The target is bacterial aspartate ammonia-lyase.

Target sequence: MNLDKTQIGLAGEYYVLAQLTARGYIATLTLGNTKGIDILVTNQEINKFFKVEVKTTTNPHKIEKLFSDKPAFHWTMSKKHEDIKDSNLIYCFVLIENAGIMPKFYLVPSLAVAEYVKWQHEHWISTRPGVMKETSMRKFRIEMDDPNNYLDNWEIFK

Starting minibinder: SREKGKKILVKMLDGGADVDEIFDMALKVAKRSPKLGKIYVKVIEHYYDNDHLSASQVIEAVGKAYPKEISALLKLIAALQ

Co-folded model of the target and the binder:
């Protein structure tokens, strides 16, 4: 099934909304012009609020030797994400491998994302000095063996 | 052709091409035309800064501001294949 990027993004948001709702959270989609926040989440048991940004891909894993010898999944990010370090902001990275199969969901704190995307750019620039340092291009990568245990880390909301 | 170049660029961006692949294309384009290299960079930056837009939507947006240049860029990308 060939979905365009907009449809893929919407599907990811709906999947995450459903996952949060099924787990007992009050989860609400934001208006389409709310920057960097797709879902507002309330954990009523502890009176705690979270912001969720959803990043969705259908792209297969690959080996990018500069960053890891292991296969990894990857999501498009931007320079702005280096500076977003909000303890109440959680990224949900969604992998849709097949429309008929439940996606994979990776729950990651904004600090970890900010540190990774800054590191990946600085590391890449170290091999290509001067030419590319002003690009906004960033990626977040999660190795398939998930060494930081982000897969299904829904406990992050408790 | 313009359509072939667009297909290549869309597949590269929406298909999640490596950072090196994207910048190797930038170097090839800039070597042939520094002006078109700047347009290519505008497309890449707009794409990464607007995560809700597809590559086709970004190309269209840049093309509204730079219609001749975007057409020439896409033809060049096709020729570099």
């Amino acid at each position: 099934m060939n979905l365009d990027k907009t449809q893929i993004g919407l599907a990811g948001e709906y999947y995450v909304l459903a996952q949060l709702t099924a787990r007992g959270y009050i989860a609400t989609l934001t208006l389409g012009n709310t920057k960097g926040i797709d879902i507002l989440v309330t954990n009523q048991e502890i009176n705690k609020f979270f912001k969720v940004e959803v990043k969705t891909t259908t792209n297969p894993h690959k080996i990018e030797k500069l960053f890891s010898d292991k296969p990894a999944f990857h999501w498009t990010m931007s320079k702005k994400h280096e500076d977003i370090k909000d303890s109440n902001l959680i990224y949900c990275f969604v992998l849709i491998e097949n429309a008929g199969i439940m996606p994979k969901f990776y729950l990651v704190p904004s600090l970890a994302v900010a540190e990774y995307v800054k590191w990946q750019h600085e590391h890449w620039i170290s091999t290509r000095p001067g030419v590319m340092k002003e690009t906004s291009m960033r990626k977040f990568r999660i190795e398939m063996d998930d060494p930081n245990n982000y897969l299904d880390n829904w406990e992050i909301f408790k | 052709s313009r359509e072939k170049g667009k297909k290549i660029l869309v597949k590269m961006l929406d298909g999640g091409a490596d950072v090196d692949e994207i910048f190797d294309m930038a170097l090839k384009v800039a070597k042939r035309s520094p002006k078109l290299g700047k347009i290519y960079v505008k497309v890449i930056e707009h794409y990464y800064d607007n995560d809700h837009l597809s590559a086709s939507q970004v190309i269209e947006a840049v093309g509204k501001a730079y219609p001749k240049e975007i057409s020439a860029l896409l033809k060049l990308i096709a020729a570099l294949q």

All structures are modeled, and every statement about binding is a prediction drawn from them rather than a measurement.

Step 1 makes the swap G16→R in a binder loop, and predicted binding is far weaker. The glycine backbone hydrogen-bonds to target K62 and K139, whereas the arginine variant cannot be placed reliably on the target. The loop may need glycine's small size and conformational freedom, and a positive charge may sit poorly beside two lysines.

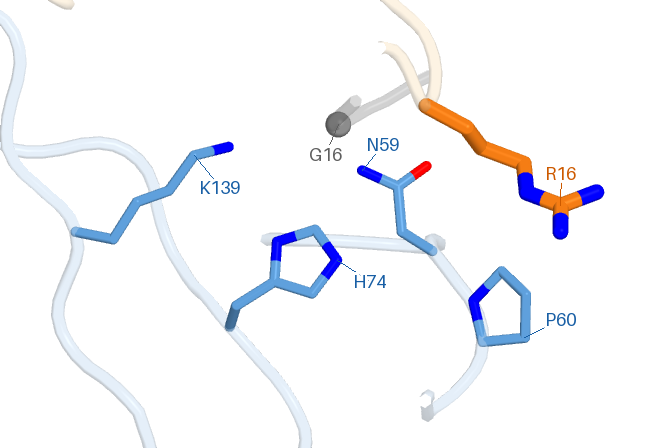
G16→R near target N59, H74 and K139, with the old side chain in gray, the new one in orange and target residues in blue. In every panel, a dashed line is a polar contact in that particular model; the text follows the consensus of the predictions, so the two can differ.

Step 2, L27→S/D51→V/S54→Q, comes out far behind the starting baseline in the prediction. In the baseline, binder D51 forms a salt bridge with target K55 despite lying near target E53, while binder L27 and S54 graze target V131 and K5, respectively. The variant has no dependable bound model. Losing the salt bridge could contribute, but the three effects cannot be separated.

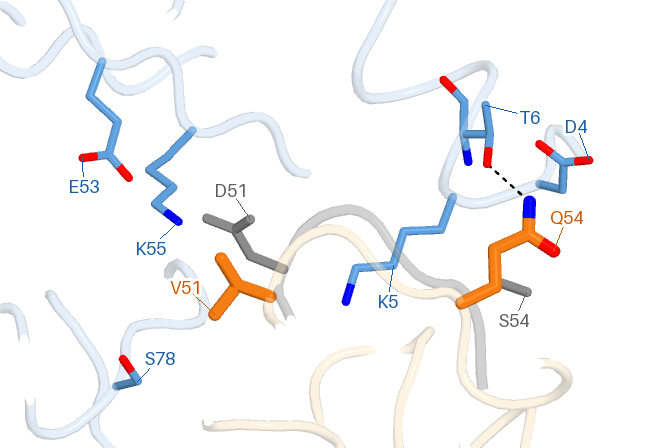
D51→V and S54→Q, with target K5, E53 and K55.

Step 3 places V19→W in helix 2, and predicted binding is about unchanged. Valine rests against target F67, W124 and M137; tryptophan keeps the latter two and trades F67 for target Q120, H121 and R138. Elsewhere, binder V41 meets target M132, and binder L53 loses its backbone hydrogen bond to target K5. The larger ring appears to fit without net benefit.

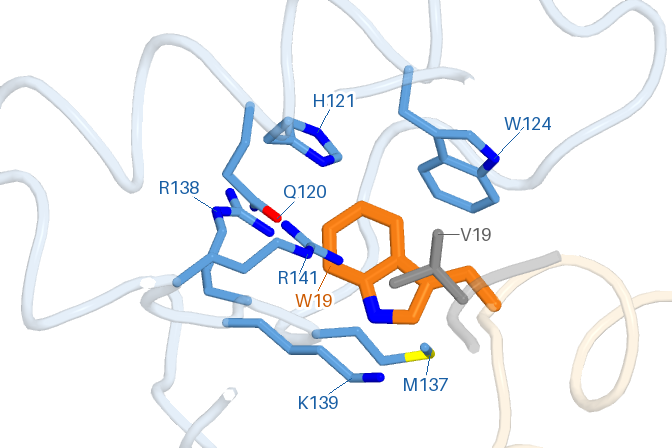
V19→W among target Q120, H121, W124, M137 and R138.

Step 4, the loop swap L53→Q, also leaves predicted binding about the same. The backbone hydrogen bond to target K5 gives way to a marginal contact, and binder D18 no longer packs against target K62. Neither interaction seems decisive here, and the starting design remains the baseline.

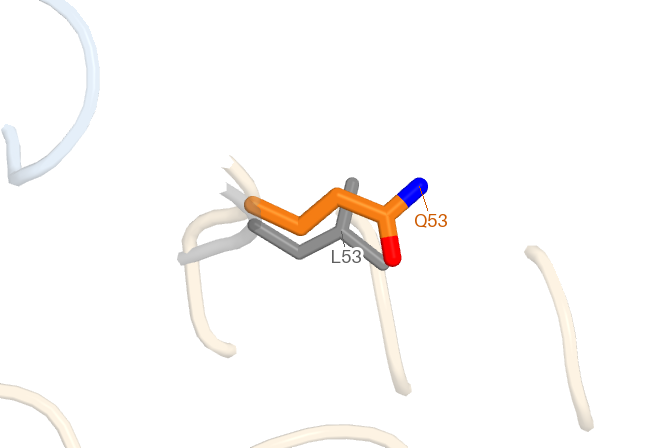
L53→Q, with no target residue near enough to be drawn.

Step 5, F23→Y in helix 2, is predicted to boost binding. Phenylalanine lies against target W124 and M132, and tyrosine retains both while reaching target R128 and V131. The added hydroxyl plausibly suits the polar edge of this patch while the ring preserves the nonpolar packing. This variant becomes the baseline.

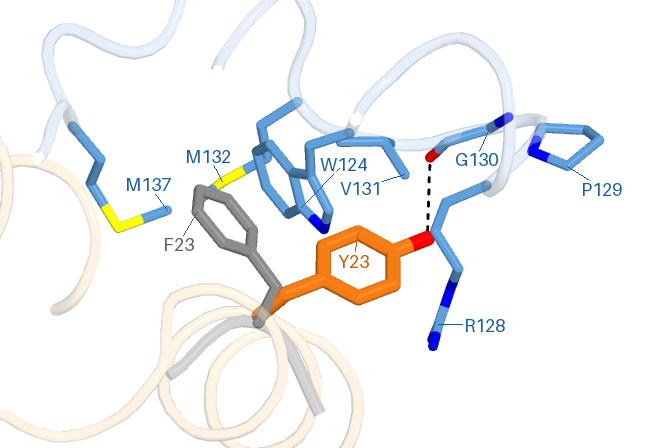
F23→Y beside target W124, R128, V131 and M132.

Step 6 introduces D18→T in the loop before helix 2, and predicted binding is improved. Aspartate forms a salt bridge with target K62 but also presses against the like-charged target E64. Neutral threonine packs against both, and binder E21 takes up a salt bridge to K62. Binder V19 and I22 gain contacts with target K139 and M132, respectively, although binder G16 loses its hydrogen bond to target K139 and binder Y23 its packing against target V131. Relief of repulsion, with K62 still paired, is a likely explanation. T18 is carried forward alongside Y23.

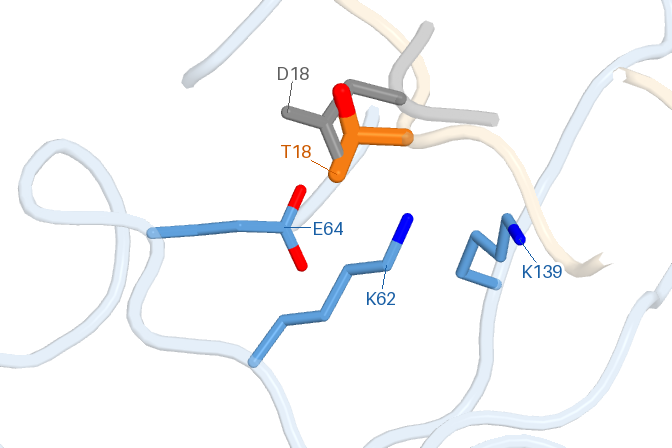
D18→T with target K62, E64 and K139.

With Y48→F in helix 3, step 7 leaves predicted binding essentially unchanged. The ring still contacts target T76, M137 and K139 and adds R138, while binder E45 loses hydrogen bonds to target T135 and S136. The hydroxyl appears dispensable at this position, though the baseline keeps tyrosine.

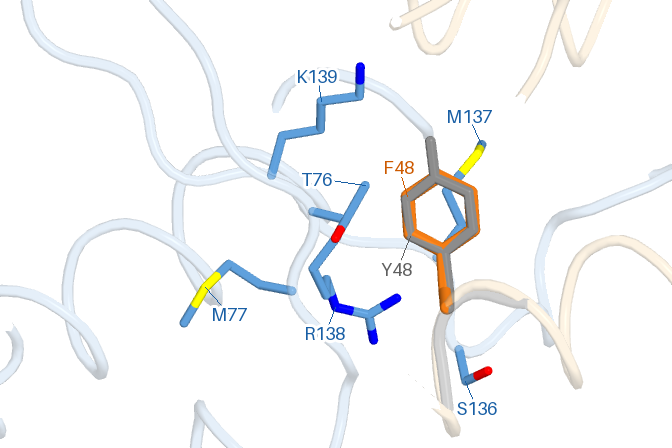
Y48→F among target T76, M137, R138 and K139.

Step 8 makes the loop swap S54→F, and the variant is expected to be a much weaker binder. Serine only brushes target K5 and T6, whereas phenylalanine packs against target D4 and K5. Meanwhile, binder D14 loses its backbone hydrogen bond to target N59, and binder I22 and I44 lose their packing against target M132 and M137, respectively. A bulky ring against this polar segment may shift the binder away from more useful contacts.

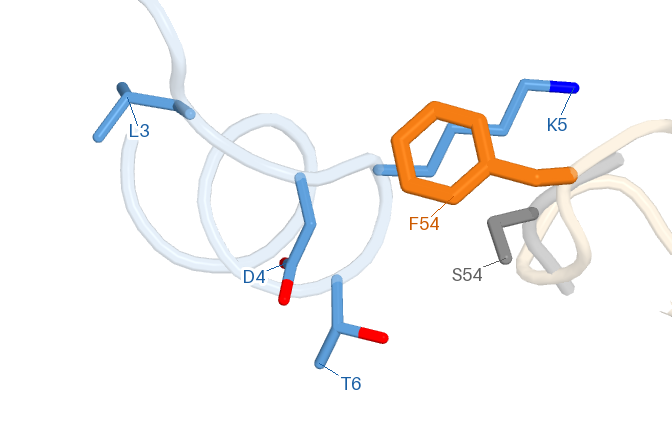
S54→F next to target L3, D4, K5 and T6.

Step 9 combines D14→E/Y23→L/S54→Q, and predicted binding is sharply reduced. In the baseline, binder D14 touches target K5 and makes a backbone hydrogen bond to target N59. Binder Y23 packs against target W124, R128 and M132 and hydrogen-bonds to the backbone of target P129, while binder S54 makes only glancing contacts. No trustworthy complex emerges for the variant. Leucine lacks both the ring and the hydroxyl, but either accompanying swap could share the blame.

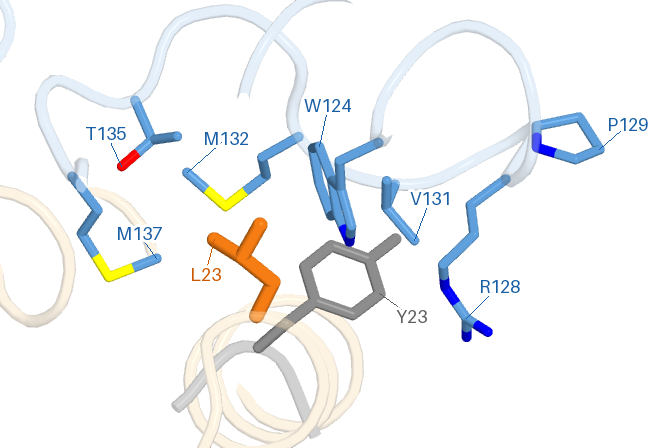
Y23→L with target W124, R128, P129 and M132.

In step 10, I22→V makes no appreciable difference to predicted binding. Both side chains reach target M132 and M137 from helix 2, suggesting that a slightly smaller branched hydrophobic residue serves these methionines equally well. Isoleucine stays in the baseline.

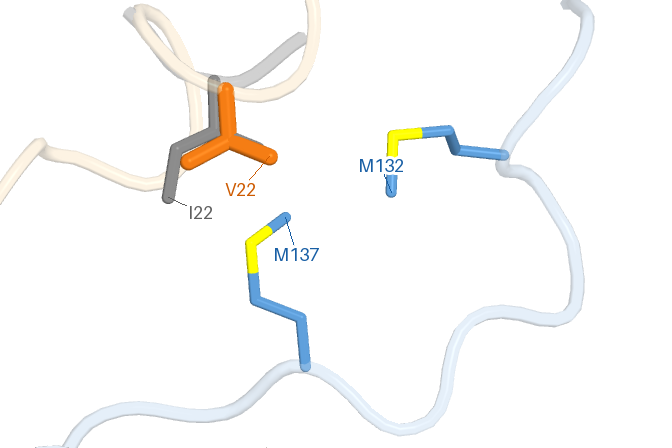
I22→V beside target M132 and M137.

Step 11, V19→P/E45→D/A61→T, comes out ahead in the prediction. Proline keeps valine's contacts with target W124, M137 and K139 but not F67. In helix 3, aspartate retains hydrogen bonds to target T135 and the S136 backbone while giving up glutamate's other contacts with S136. Binder position 61, in helix 4, has no persistent target contact before or after. These contacts do not explain the gain. Proline might stiffen the start of helix 2, but no swap is tested alone, and all three enter the baseline.

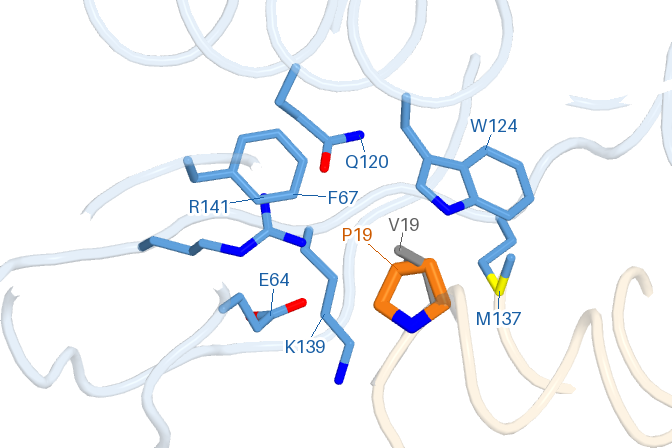
V19→P among target F67, W124, M137 and K139.

Step 12 puts Q57→R in helix 4, and predicted binding holds level. Glutamine skims target T6, and arginine finds no lasting partner. Binder H52 gains a backbone hydrogen bond to target T6 as binder L53 loses one to target K5, possibly an even exchange. The swap is not retained.

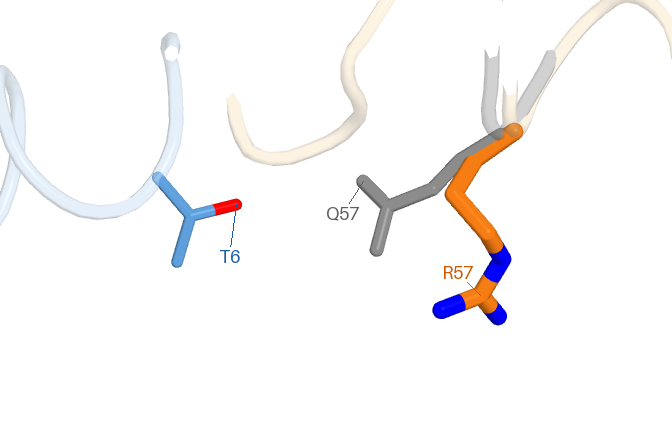
Q57→R near target T6.

For step 13, D20→N in helix 2, predicted binding is about unchanged. Asparagine preserves the hydrogen bond to target W124 and replaces the salt bridge to target R128 with a hydrogen bond. Binder D45 adds a backbone hydrogen bond to target S136, and binder D51 packs against target K55. Hydrogen bonding thus seems sufficient without the charge, although D20 stays.

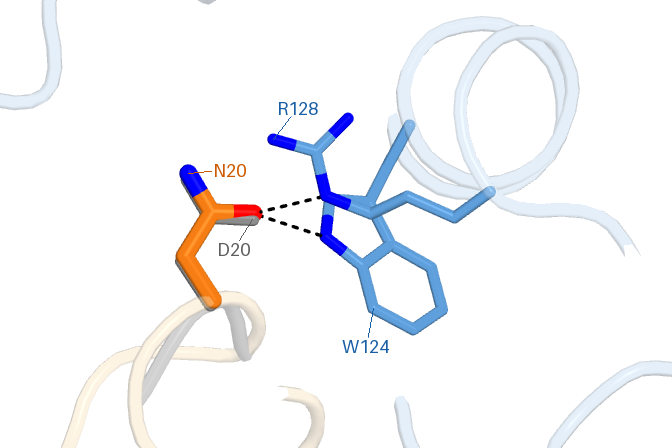
D20→N with target W124 and R128.

Step 14, S54→R, is predicted to diminish binding. Serine's light contacts with target D4, K5 and T6 become closer packing against D4 and K5, and binder D45 gains packing against target S136. The added contacts do not account for the decline. As with phenylalanine, size may be the difficulty, perhaps compounded here by a positive charge near target K5.

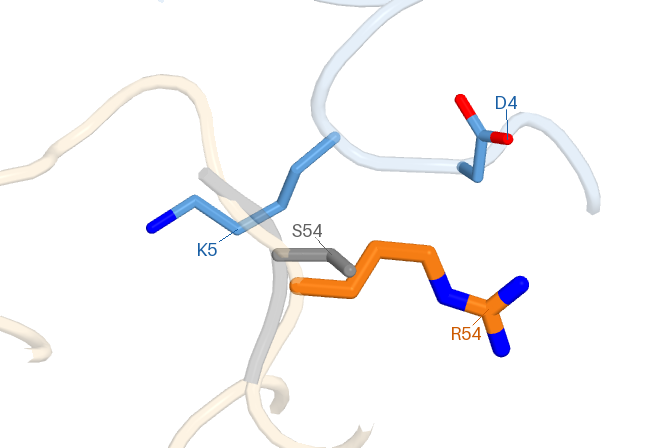
S54→R beside target D4 and K5.

Step 15 joins D14→E/L53→I/S54→F, and predicted binding is weaker than for the baseline. Binder E14 still touches target K5 but lacks the backbone hydrogen bond to target N59, and binder I53 lacks the one to K5. Binder F54 settles against target D4 and T6, while binder D45 gains a backbone hydrogen bond to target S136. The result agrees with a penalty for bulk at position 54, without isolating it.

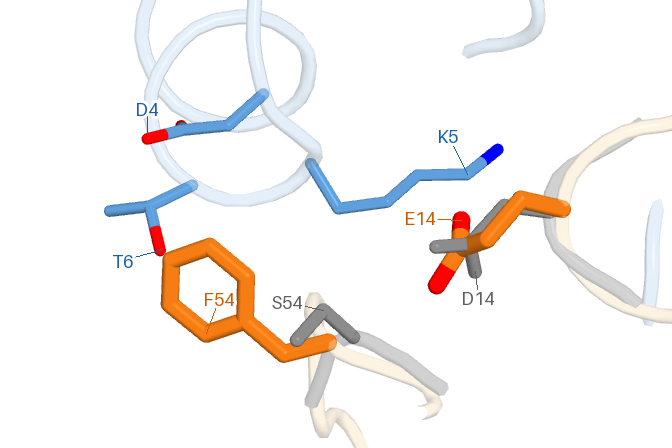
D14→E and S54→F, with target D4, K5 and T6.

Step 16, Y23→K, comes out roughly even with the baseline in the prediction. Lysine keeps the packing against target W124 and R128 but loses that against V131 and M132, along with the hydrogen bond to target P129. Binder D45 gains a backbone hydrogen bond to target S136. Lysine's long aliphatic stem may partly replace the ring, though the contacts leave it unclear why the losses cost so little. Tyrosine is retained.

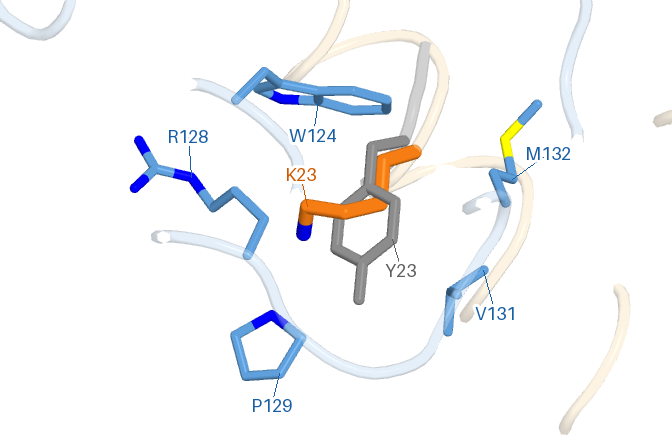
Y23→K with target W124, R128, P129, V131 and M132.

The best design overall comes from step 11. It carries D18→T/V19→P/F23→Y/E45→D/A61→T and is expected to be a much stronger binder than the starting design.

Final sequence: SREKGKKILVKMLDGGATPDEIYDMALKVAKRSPKLGKIYVKVIDHYYDNDHLSASQVIETVGKAYPKEISALLKLIAALQ

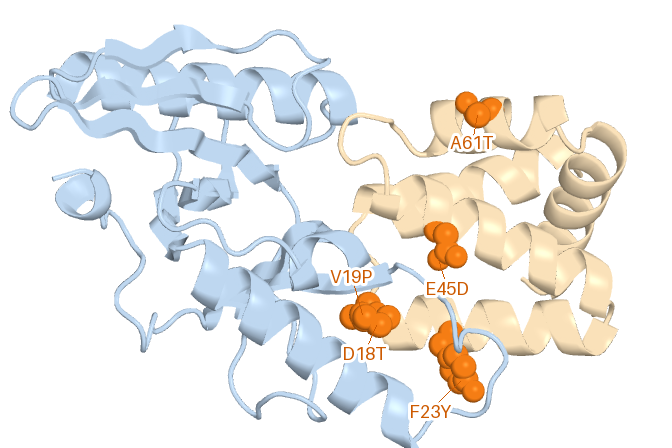
The whole final complex, with the target in pale blue, the binder in pale orange and side chains that differ from the start as orange spheres.

The predictions favor a binder that covers target W124, M132 and M137 with a largely nonpolar surface, supplied here by binder P19, I22, Y23, A26, V41, I44 and Y48. Position 19 accommodates nonpolar residues of quite different sizes, position 22 accepts isoleucine or valine, and position 48 accepts tyrosine or phenylalanine. At position 23, tyrosine is preferred to phenylalanine and lysine roughly matches tyrosine, which suggests a side chain with a nonpolar body and a polar tip.

Around this patch, the favored design has neutral threonine at position 18 beside target E64, with binder E21 pairing with target K62. Position 20 offers aspartate or asparagine to target W124 and R128. Binder D45 and D49 hydrogen-bond to the site formed by target S78, T135 and S136, binder D51 pairs with target K55, and binder Y47 hydrogen-bonds to target K5, though their individual contributions are untested. The predictions also favor keeping glycine at position 16 and a small residue such as serine at position 54. They argue against arginine at 16, an acidic residue at 18, and bulky side chains at 54, even when that bulk adds contact with the target.